# Reshaping a nanobody against a DUF4440 domain-containing protein

Our target is a DUF4440 domain-containing protein from Gammaproteobacteria: MEIFKELKELEESLWIETTRFDHTYMNNILDPDFFEFGRSGKIYSRSEVLSHEYQEILAKIPLENFKVHNISHSVKQVTYISEVGKEKLRANRNSIWILKRNKWLLKFHQGTPCF

Our binder starts as this nanobody: EVQLVESGGGLVQPGGSLRLSCAASGFNFGAYYMSWVRQAPGKGLEWIGVIGLLGSTDYNPSLKSLVTISRDNSKNTLYLQMNSLRAEDTATYYCARGEPYRSSVSLLGLAIWGQGTTVTVSS

The predicted pose of the binder on its target:
Amino acid sequence: MEIFKELKELEESLWIETTRFDHTYMNNILDPDFFEFGRSGKIYSRSEVLSHEYQEILAKIPLENFKVHNISHSVKQVTYISEVGKEKLRANRNSIWILKRNKWLLKFHQGTPCF
Amino acid sequence: EVQLVESGGGLVQPGGSLRLSCAASGFNFGAYYMSWVRQAPGKGLEWIGVIGLLGSTDYNPSLKSLVTISRDNSKNTLYLQMNSLRAEDTATYYCARGEPYRSSVSLLGLAIWGQGTTVTVSS
């Protein structure tokens, strides 16, 4: 499958309740050293992200302005704008995906509120 | 129990069309890449294509013009649309579950299979 299509589906799966709150799925997709800068400014560890209780996300799919930036053969950056919840809160998003043993793992995610 | 059940096979005339279905149960269908595979009588397995969680597809280049894979995650169902069928498309058609976090463009990683549905293309 084309890398753009694969990374777009993997990134979007983070915004869909049935995959985001499937512990086995998330445990397999997050790099062992994963961490996140949340849109609130809080830093979340891998274990904190895995332990989040189910909640509705109500994210706009497809992700707006989705781009894949080539850093190396094994490292890609994706960027997009998220829009979530009934209030349609927007943020600039950045994720780093790394290729290990022929699968893409999420290494880092960051959200920054947009004006 | 994880189950995949194919349906929609049968007799069809050359040039005809057919849509196969695969009903999935016992697992989070929306978290898995899904594949179609076929086996003609007396021949080996031939990979048809794969569909990702959100509908992205990849196909065996030799079959690409003849088939379309789709899915409906709300119904836990995978589909194979076949058009312009020929006698050589006579086969047993299987759906198979892939890995939740990567696509497979081959038979590798397809550990869970349905029992298959038979399509016969004949006058």
């Amino acid at each position: 499958m084309e890398i753009f299509k694969e990374l777009k589906e993997l990134e979007e799966s983070l915004w869909i309740e049935t995959t985001r709150f499937d512990h086995t799925y998330m445990n397999n997709i997050l790099d062992p050293d994963f961490f996140e800068f949340g849109r609130s400014g809080k830093i979340y560890s891998r274990s904190e992200v895995l332990s989040h209780e189910y909640q509705e996300i109500l994210a706009k799919i497809p992700l707006e302005n989705f781009k894949v930036h080539n850093i190396s053969h094994s490292v890609k950056q994706v960027t997009y704008i998220s829009e979530v919840g009934k209030e349609k809160l927007r943020a600039n998003r950045n994720s780093i995906w790394i290729l290990k043993r022929n699968k893409w793992l999420l290494k880092f995610h960051q959200g920054t509120p947009c004006f | 129990e994880v189950q995949l059940v194919e349906s929609g096979g049968g007799l069809v005339q050359p040039g005809g069309s057919l849509r196969l279905s695969c009903a999935a149960s016992g697992f989070n269908f929306g978290a898995y890449y899904m594949s179609w595979v076929r086996q003609a009588p007396g021949k080996g397995l031939e990979w048809i294509g794969v569909i990702g969680l959100l509908g992205s597809t990849d196909y065996n280049p030799s079959l690409k013009s003849l088939v379309t894979i789709s899915r409906d995650n709300s119904k836990n169902t995978l589909y194979l649309q076949m058009n312009s069928l020929r006698a050589e498309d006579t086969a047993t058609y299987y759906c198979a579950r892939g890995e939740p976090y990567r696509s497979s463009v081959s038979l590798l990683g397809l550990a869970i299979w349905g029992q298959g549905t038979t399509v016969t293309v004949s006058s």

We number each chain sequentially, without an antibody scheme. The site is largely helical: the binder's CDR2 gathers around target Glu9, CDR1 reaches target Asp22 and Tyr25, and CDR3 lies against target Tyr25 and Lys103. Every structure and change in binding here is computed, with nothing measured at the bench.

## Asn28 to Pro, Tyr33 to Phe, Leu53 to Trp

Binder Asn28 hydrogen-bonds to target Thr18 and Asp22, Tyr33 touches target Met1, and Leu53 meets target Glu9 and Tyr25. With Pro, Phe and Trp in their places, the mutant scores far below the start. It has no reliable placement, perhaps partly because proline cannot supply asparagine's hydrogen bonds.

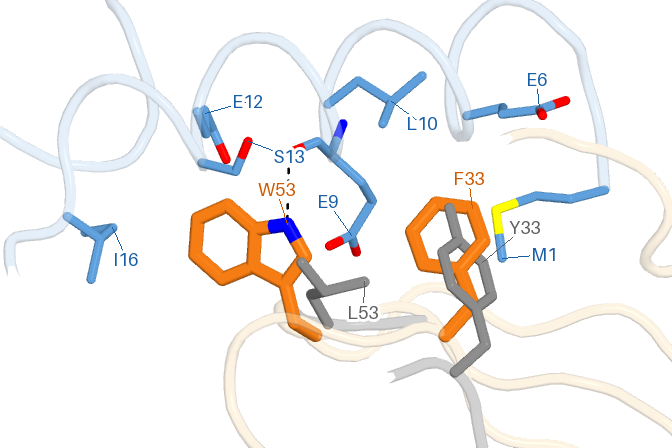
Leu53 to Trp and Tyr33 to Phe near target Met1 and Glu9, with old side chains gray, new ones orange and target residues blue. Dashes in these pictures mark polar contacts in a single prediction; only those that persist from model to model count as bonds in the text.

## Gly52 to Leu

Binder Gly52 only grazes target Met1 and Glu9. When it becomes Leu, predicted binding is improved, and this is now our working design. Leucine rests against target Glu6 and Glu9, probably filling space beside their methylene groups. Several contacts with target Met1 go, while binder Tyr101 and Ser103 gain backbone hydrogen bonds to target Trp104 and Asn102.

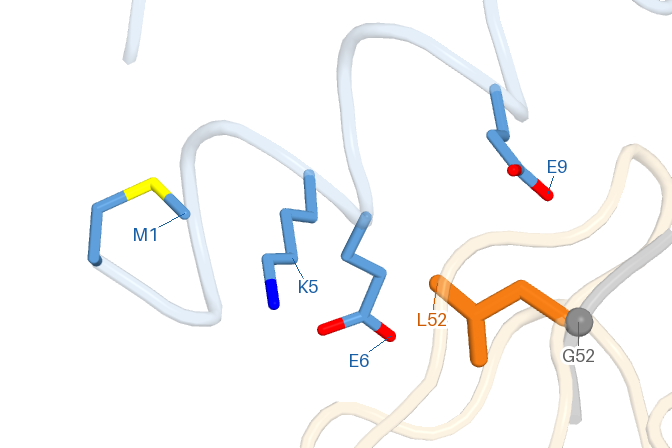
Gly52 to Leu beside target Glu6 and Glu9.

## Leu52 to Asn

Now that leucine, lying against both target glutamates, becomes Asn. Predicted binding is sharply reduced, and no convincing complex forms. The two residues are similar in size, so nonpolar character seems to matter.

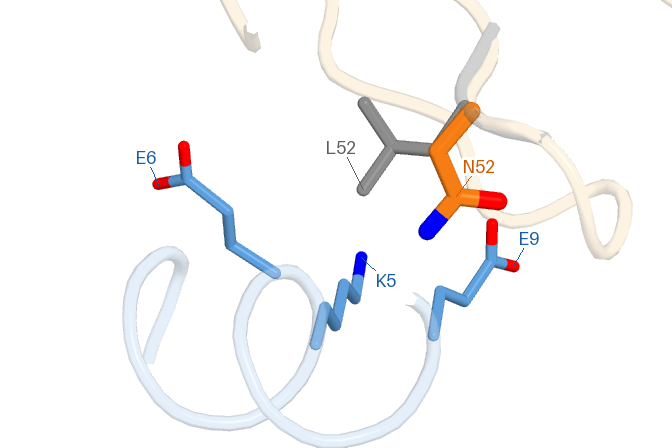
Leu52 to Asn, overlaid on the earlier pose, near target Glu6 and Glu9.

## Leu54 to Ile, Tyr101 to Phe, Ser103 to Met

Binder Leu54 touches target Glu9, Glu12 and Ile16; Tyr101 meets target Asn28, Lys103 and Trp104; Ser103 bonds to target Asn102. This mutant scores below the working design. Isoleucine keeps leucine's contacts, and the other replacements find new packing, but the hydrogen bonds to target Trp104 and Asn102 disappear, which may outweigh that gain.

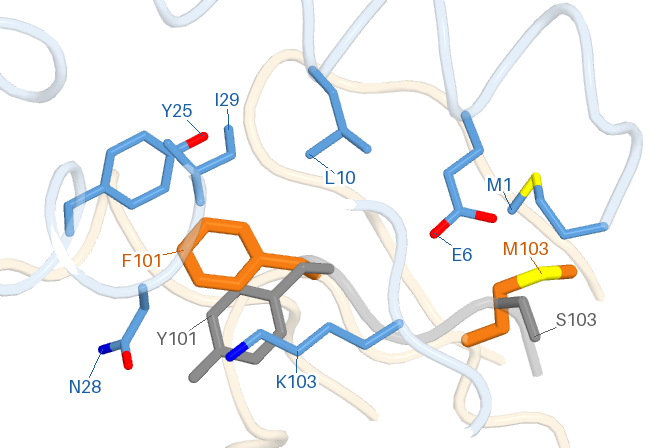
Tyr101 to Phe and Ser103 to Met among target Met1, Tyr25 and Lys103.

## Gly55 to Ala, Arg102 to His, Ser103 to Ala

Binder Gly55 and Ser103 hydrogen-bond to target Glu9 and Asn102 respectively, while Arg102 skims the surface. Predicted binding is greatly reduced by these replacements. Ala55 loses its bond, His102 stays peripheral, and Ala103 keeps the backbone bond but lacks serine's hydroxyl. Possibly CDR2 needs glycine's flexibility here.

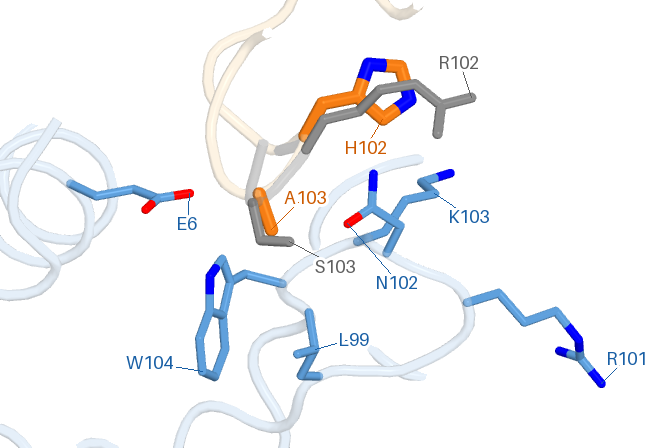
Ser103 to Ala and Arg102 to His near target Asn102 and Lys103.

## Pro100 to Tyr, Tyr101 to Phe, Leu110 to Phe

Binder Pro100 rests on target Tyr25, Tyr101 pairs with the backbone of target Trp104, and Leu110 has no lasting contact. Here predicted binding is reduced. Tyr100 reaches target Tyr25 and Asn28, but Phe101 loses its packing and backbone bond, suggesting a displaced loop. Phe110 remains uninvolved.

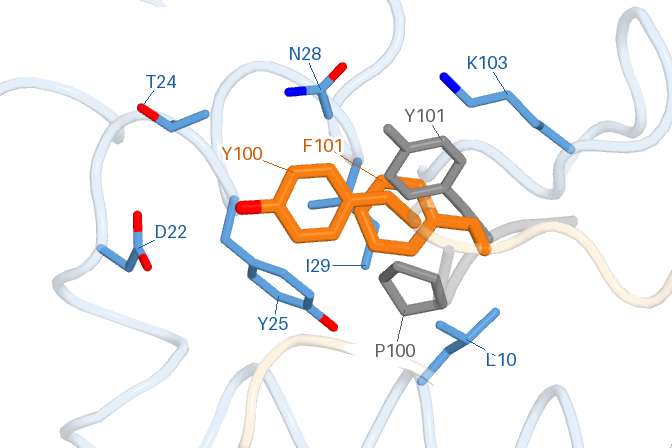
Tyr101 to Phe and Pro100 to Tyr near target Tyr25 and Asn28.

## Leu52 to Gly, Pro100 to Gly, Tyr101 to Phe

These replacements alter the binder's contacts with target Glu6 and Glu9, Tyr25, and Trp104, in that order. The mutant scores below the working design. Neither glycine packs appreciably, and Phe101 moves toward target Thr24. Losing the backbone bonds to target Asn102 and Trp104 probably contributes.

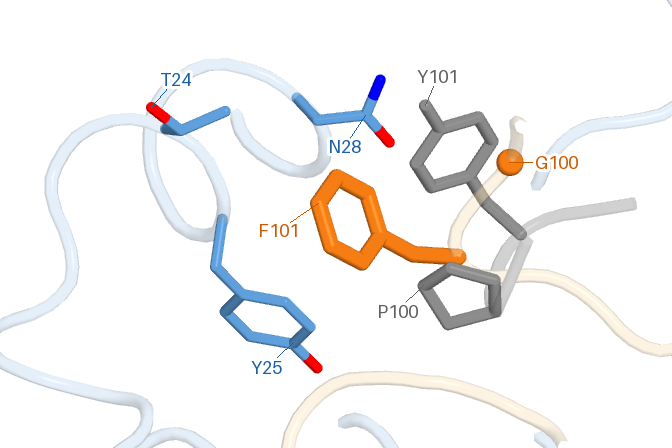
Tyr101 to Phe and Pro100 to Gly near target Thr24 and Tyr25, with the old binder overlaid on the new pose.

## Leu53 to Ile, Ser56 to Lys, Asp58 to Thr

Binder Leu53 and Ser56 both hydrogen-bond to target Glu9, and Asp58 sits near the like-charged target Glu2. The result scores far below the working design, with its position uncertain. Lysine may fit poorly in serine's place beside target Lys5.

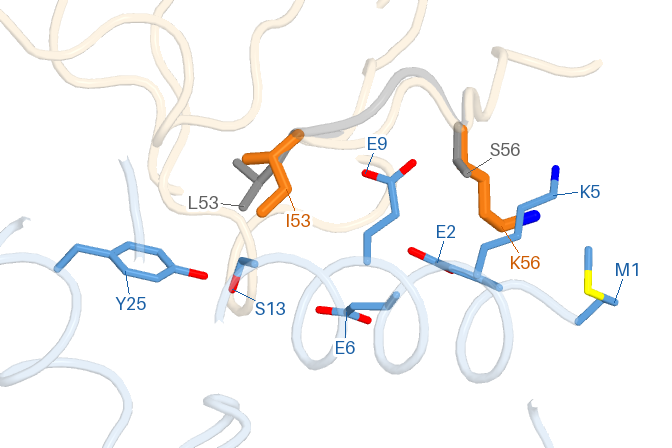
Ser56 to Lys and Leu53 to Ile, overlaid on the earlier pose, near target Lys5 and Glu9.

## Leu52 to His

What about His in place of binder Leu52, against target Glu6 and Glu9? Predicted binding is strongly reduced, and no dependable pose emerges. A polar ring seems a poor substitute for leucine's aliphatic packing.

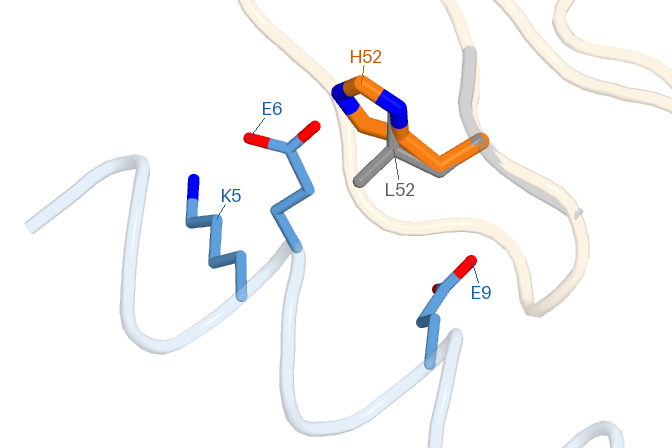
Leu52 to His, overlaid on the earlier pose, near target Glu6 and Glu9.

## Asn28 to Leu, Asp58 to Ser, Ser104 to Lys

Binder Asn28 bonds to target Thr18 and Asp22, Asp58 lies near target Glu2, and Ser104 bonds to target Asn102. This combination scores far below the working design and cannot be placed reliably. Leucine's inability to make side-chain hydrogen bonds is one plausible cause.

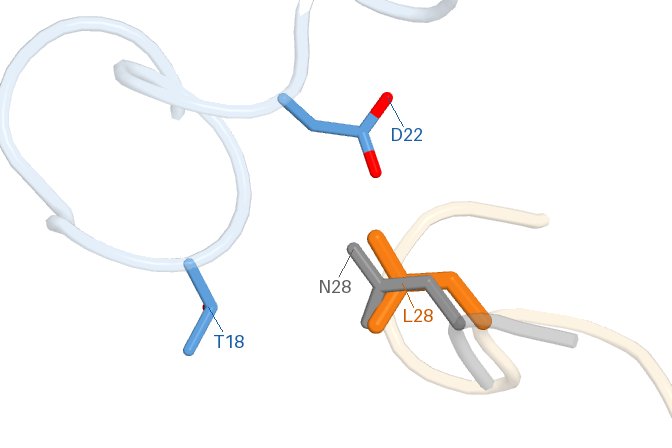
Binder Asn28 to Leu beside target Thr18 and Asp22.

## Leu52 to Trp, Arg102 to Lys, Ser103 to Tyr

Binder Leu52 sits against the target helix, Arg102 makes only glancing contact, and Ser103 bonds to target Asn102. With all three replaced, predicted binding is greatly reduced. We have no trustworthy pose, but two large rings could crowd the interface.

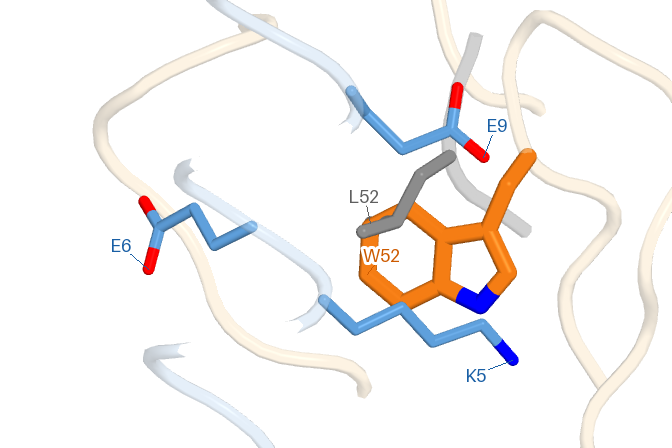
Leu52 to Trp near target Lys5, Glu6 and Glu9.

## Tyr33 to Arg, Thr57 to Ala, Tyr101 to Trp

Binder Tyr33 brushes target Glu6 and Leu10, Thr57 brushes target Lys5, and Tyr101 lies against target Asn28 and Lys103. The mutant scores above the working design and takes its place. Arg33 forms a salt bridge with target Glu9, and Ala57 makes no regular contact. Trp101 keeps the backbone bond while adding target Tyr25 and Ile29. Either the charge pair or the broader packing could explain the gain.

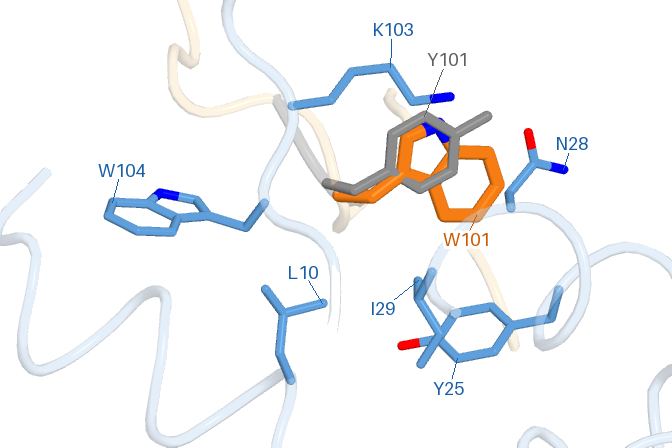
Tyr101 to Trp among target Tyr25, Ile29 and Trp104.

## Pro100 to Gly, Trp101 to Phe, Leu107 to Gly

Binder Pro100 and Trp101 both touch target Tyr25, whereas Leu107 has no consistent partner. Predicted binding is sharply reduced in this mutant, and the pose is unresolved. Two new glycines may leave CDR3 too flexible.

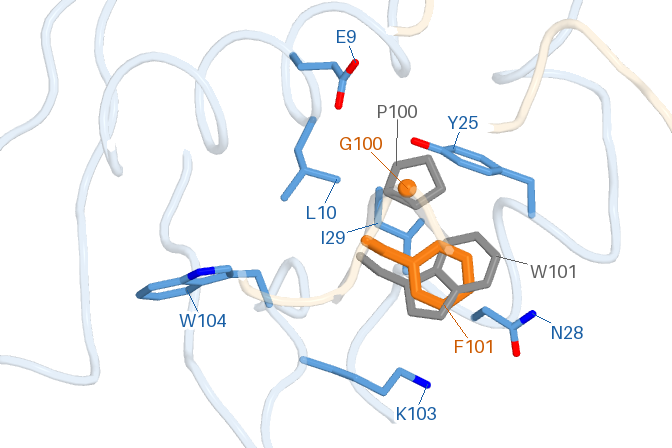
Trp101 to Phe and Pro100 to Gly near target Tyr25 and Trp104.

## Leu52 to Gly, Pro100 to Gly, Trp101 to Phe

The same two replacements beside target Tyr25 now accompany Gly for binder Leu52, which currently touches target Met1 and Glu9. This mutant scores far below the working design. The binder shifts, and its Arg102 bonds to target Asn28, apparently too little to offset lost packing and backbone bonds.

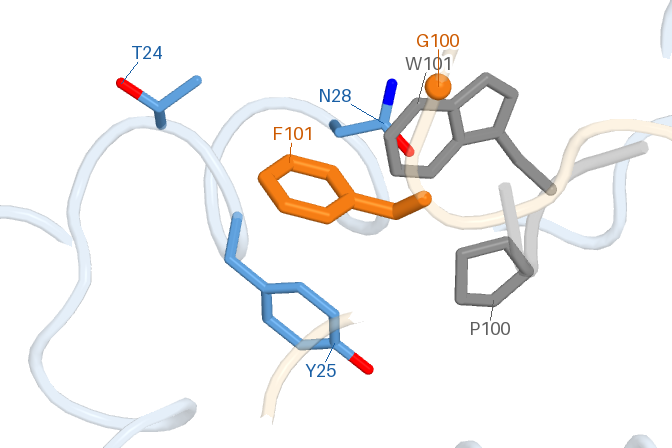
Trp101 to Phe and Pro100 to Gly near target Tyr25 and Asn28, with the old binder overlaid on the new pose.

## Trp101 to Asn

Binder Trp101 spans target Tyr25, Asn28, Ile29 and Lys103. With Asn there, predicted binding is greatly reduced. Asparagine hydrogen-bonds to the backbone of target Asn28 and Trp104 but no longer reaches target Tyr25. In this setting, those bonds seem not to repay the lost packing.

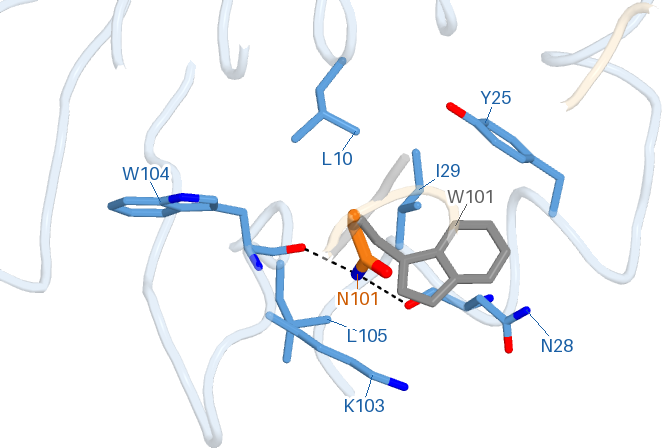
Trp101 to Asn among target Tyr25, Asn28 and Trp104.

## Pro100 to Gly, Trp101 to Tyr, Val105 to Ile

Binder Pro100 and Trp101 lean on target Tyr25, and Val105 just reaches target Met1. Replacing them gives a mutant that scores far below the working design, without a credible pose. Tyrosine served at 101 earlier, so we might suspect the missing proline, though it is not tested alone.

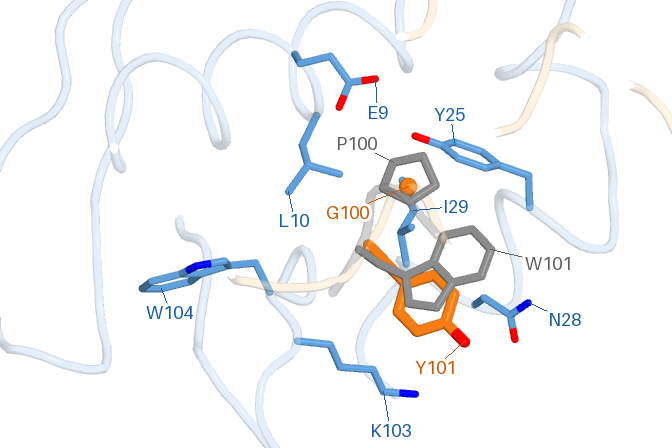
Trp101 to Tyr and Pro100 to Gly near target Tyr25 and Ile29.

## Arg33 to Tyr, Trp101 to Asn, Ala111 to Asp

Binder Arg33 pairs with target Glu9, Trp101 stretches from target Tyr25 to Lys103, and Ala111 has no stable contact. Predicted binding is improved, and all three replacements are kept. Tyr33 only grazes target Leu10, while Asn101 nestles against target Leu10, Ile29 and Lys103 and bonds to the backbone of target Trp104. Asp111 stays off the interface.

Binder Ala31 and Leu53 regain target Tyr25, perhaps making tryptophan dispensable. Since Asn101 alone scores so poorly, the recovery must involve Tyr33, Asp111 or both.

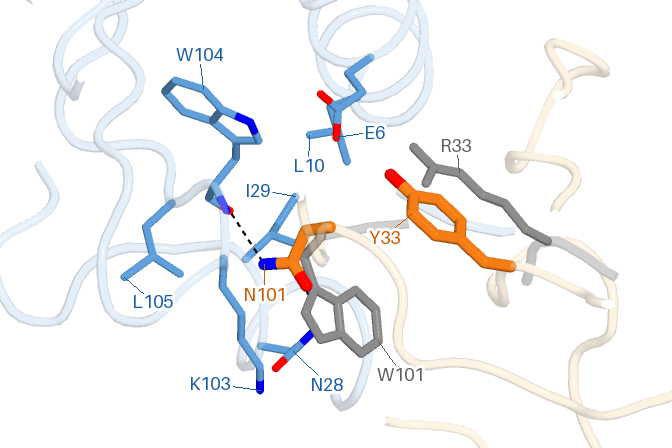
Trp101 to Asn and Arg33 to Tyr near target Leu10, Ile29 and Trp104.

## Gly52 to Leu, Thr57 to Ala, Tyr101 to Asn and Ala111 to Asp together

These replacements make our best design, which scores far above the start and has a confidently predicted interface: EVQLVESGGGLVQPGGSLRLSCAASGFNFGAYYMSWVRQAPGKGLEWIGVILLLGSADYNPSLKSLVTISRDNSKNTLYLQMNSLRAEDTATYYCARGEPNRSSVSLLGLDIWGQGTTVTVSS

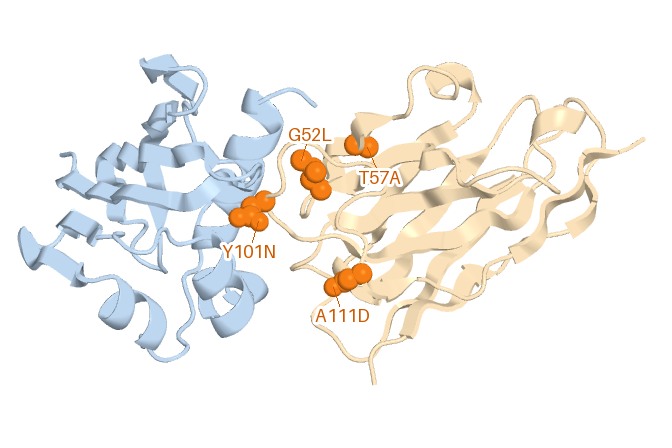
The final complex, target pale blue and binder pale orange, with side chains that differ from the start as orange spheres.

So what does this target want? The predictions favor leucine at binder position 52 over glycine, asparagine or histidine. They favor keeping binder residues 53 to 56 hydrogen-bonded around target Glu9, and CDR3 backbone bonds from positions 101 and 103 to target Trp104 and Asn102. The side chain at 101 depends on context: tryptophan is preferred to asparagine alongside Arg33 and Ala111, yet asparagine scores well with Tyr33 and Asp111.

More tentatively, because these positions change only in combination, the predictions favor retaining the binder's polar Asn28, small Gly55, Ser56 and Ser103, and rigid Pro100. They lean against glycine at 100, phenylalanine at 101 and bulky residues at 103.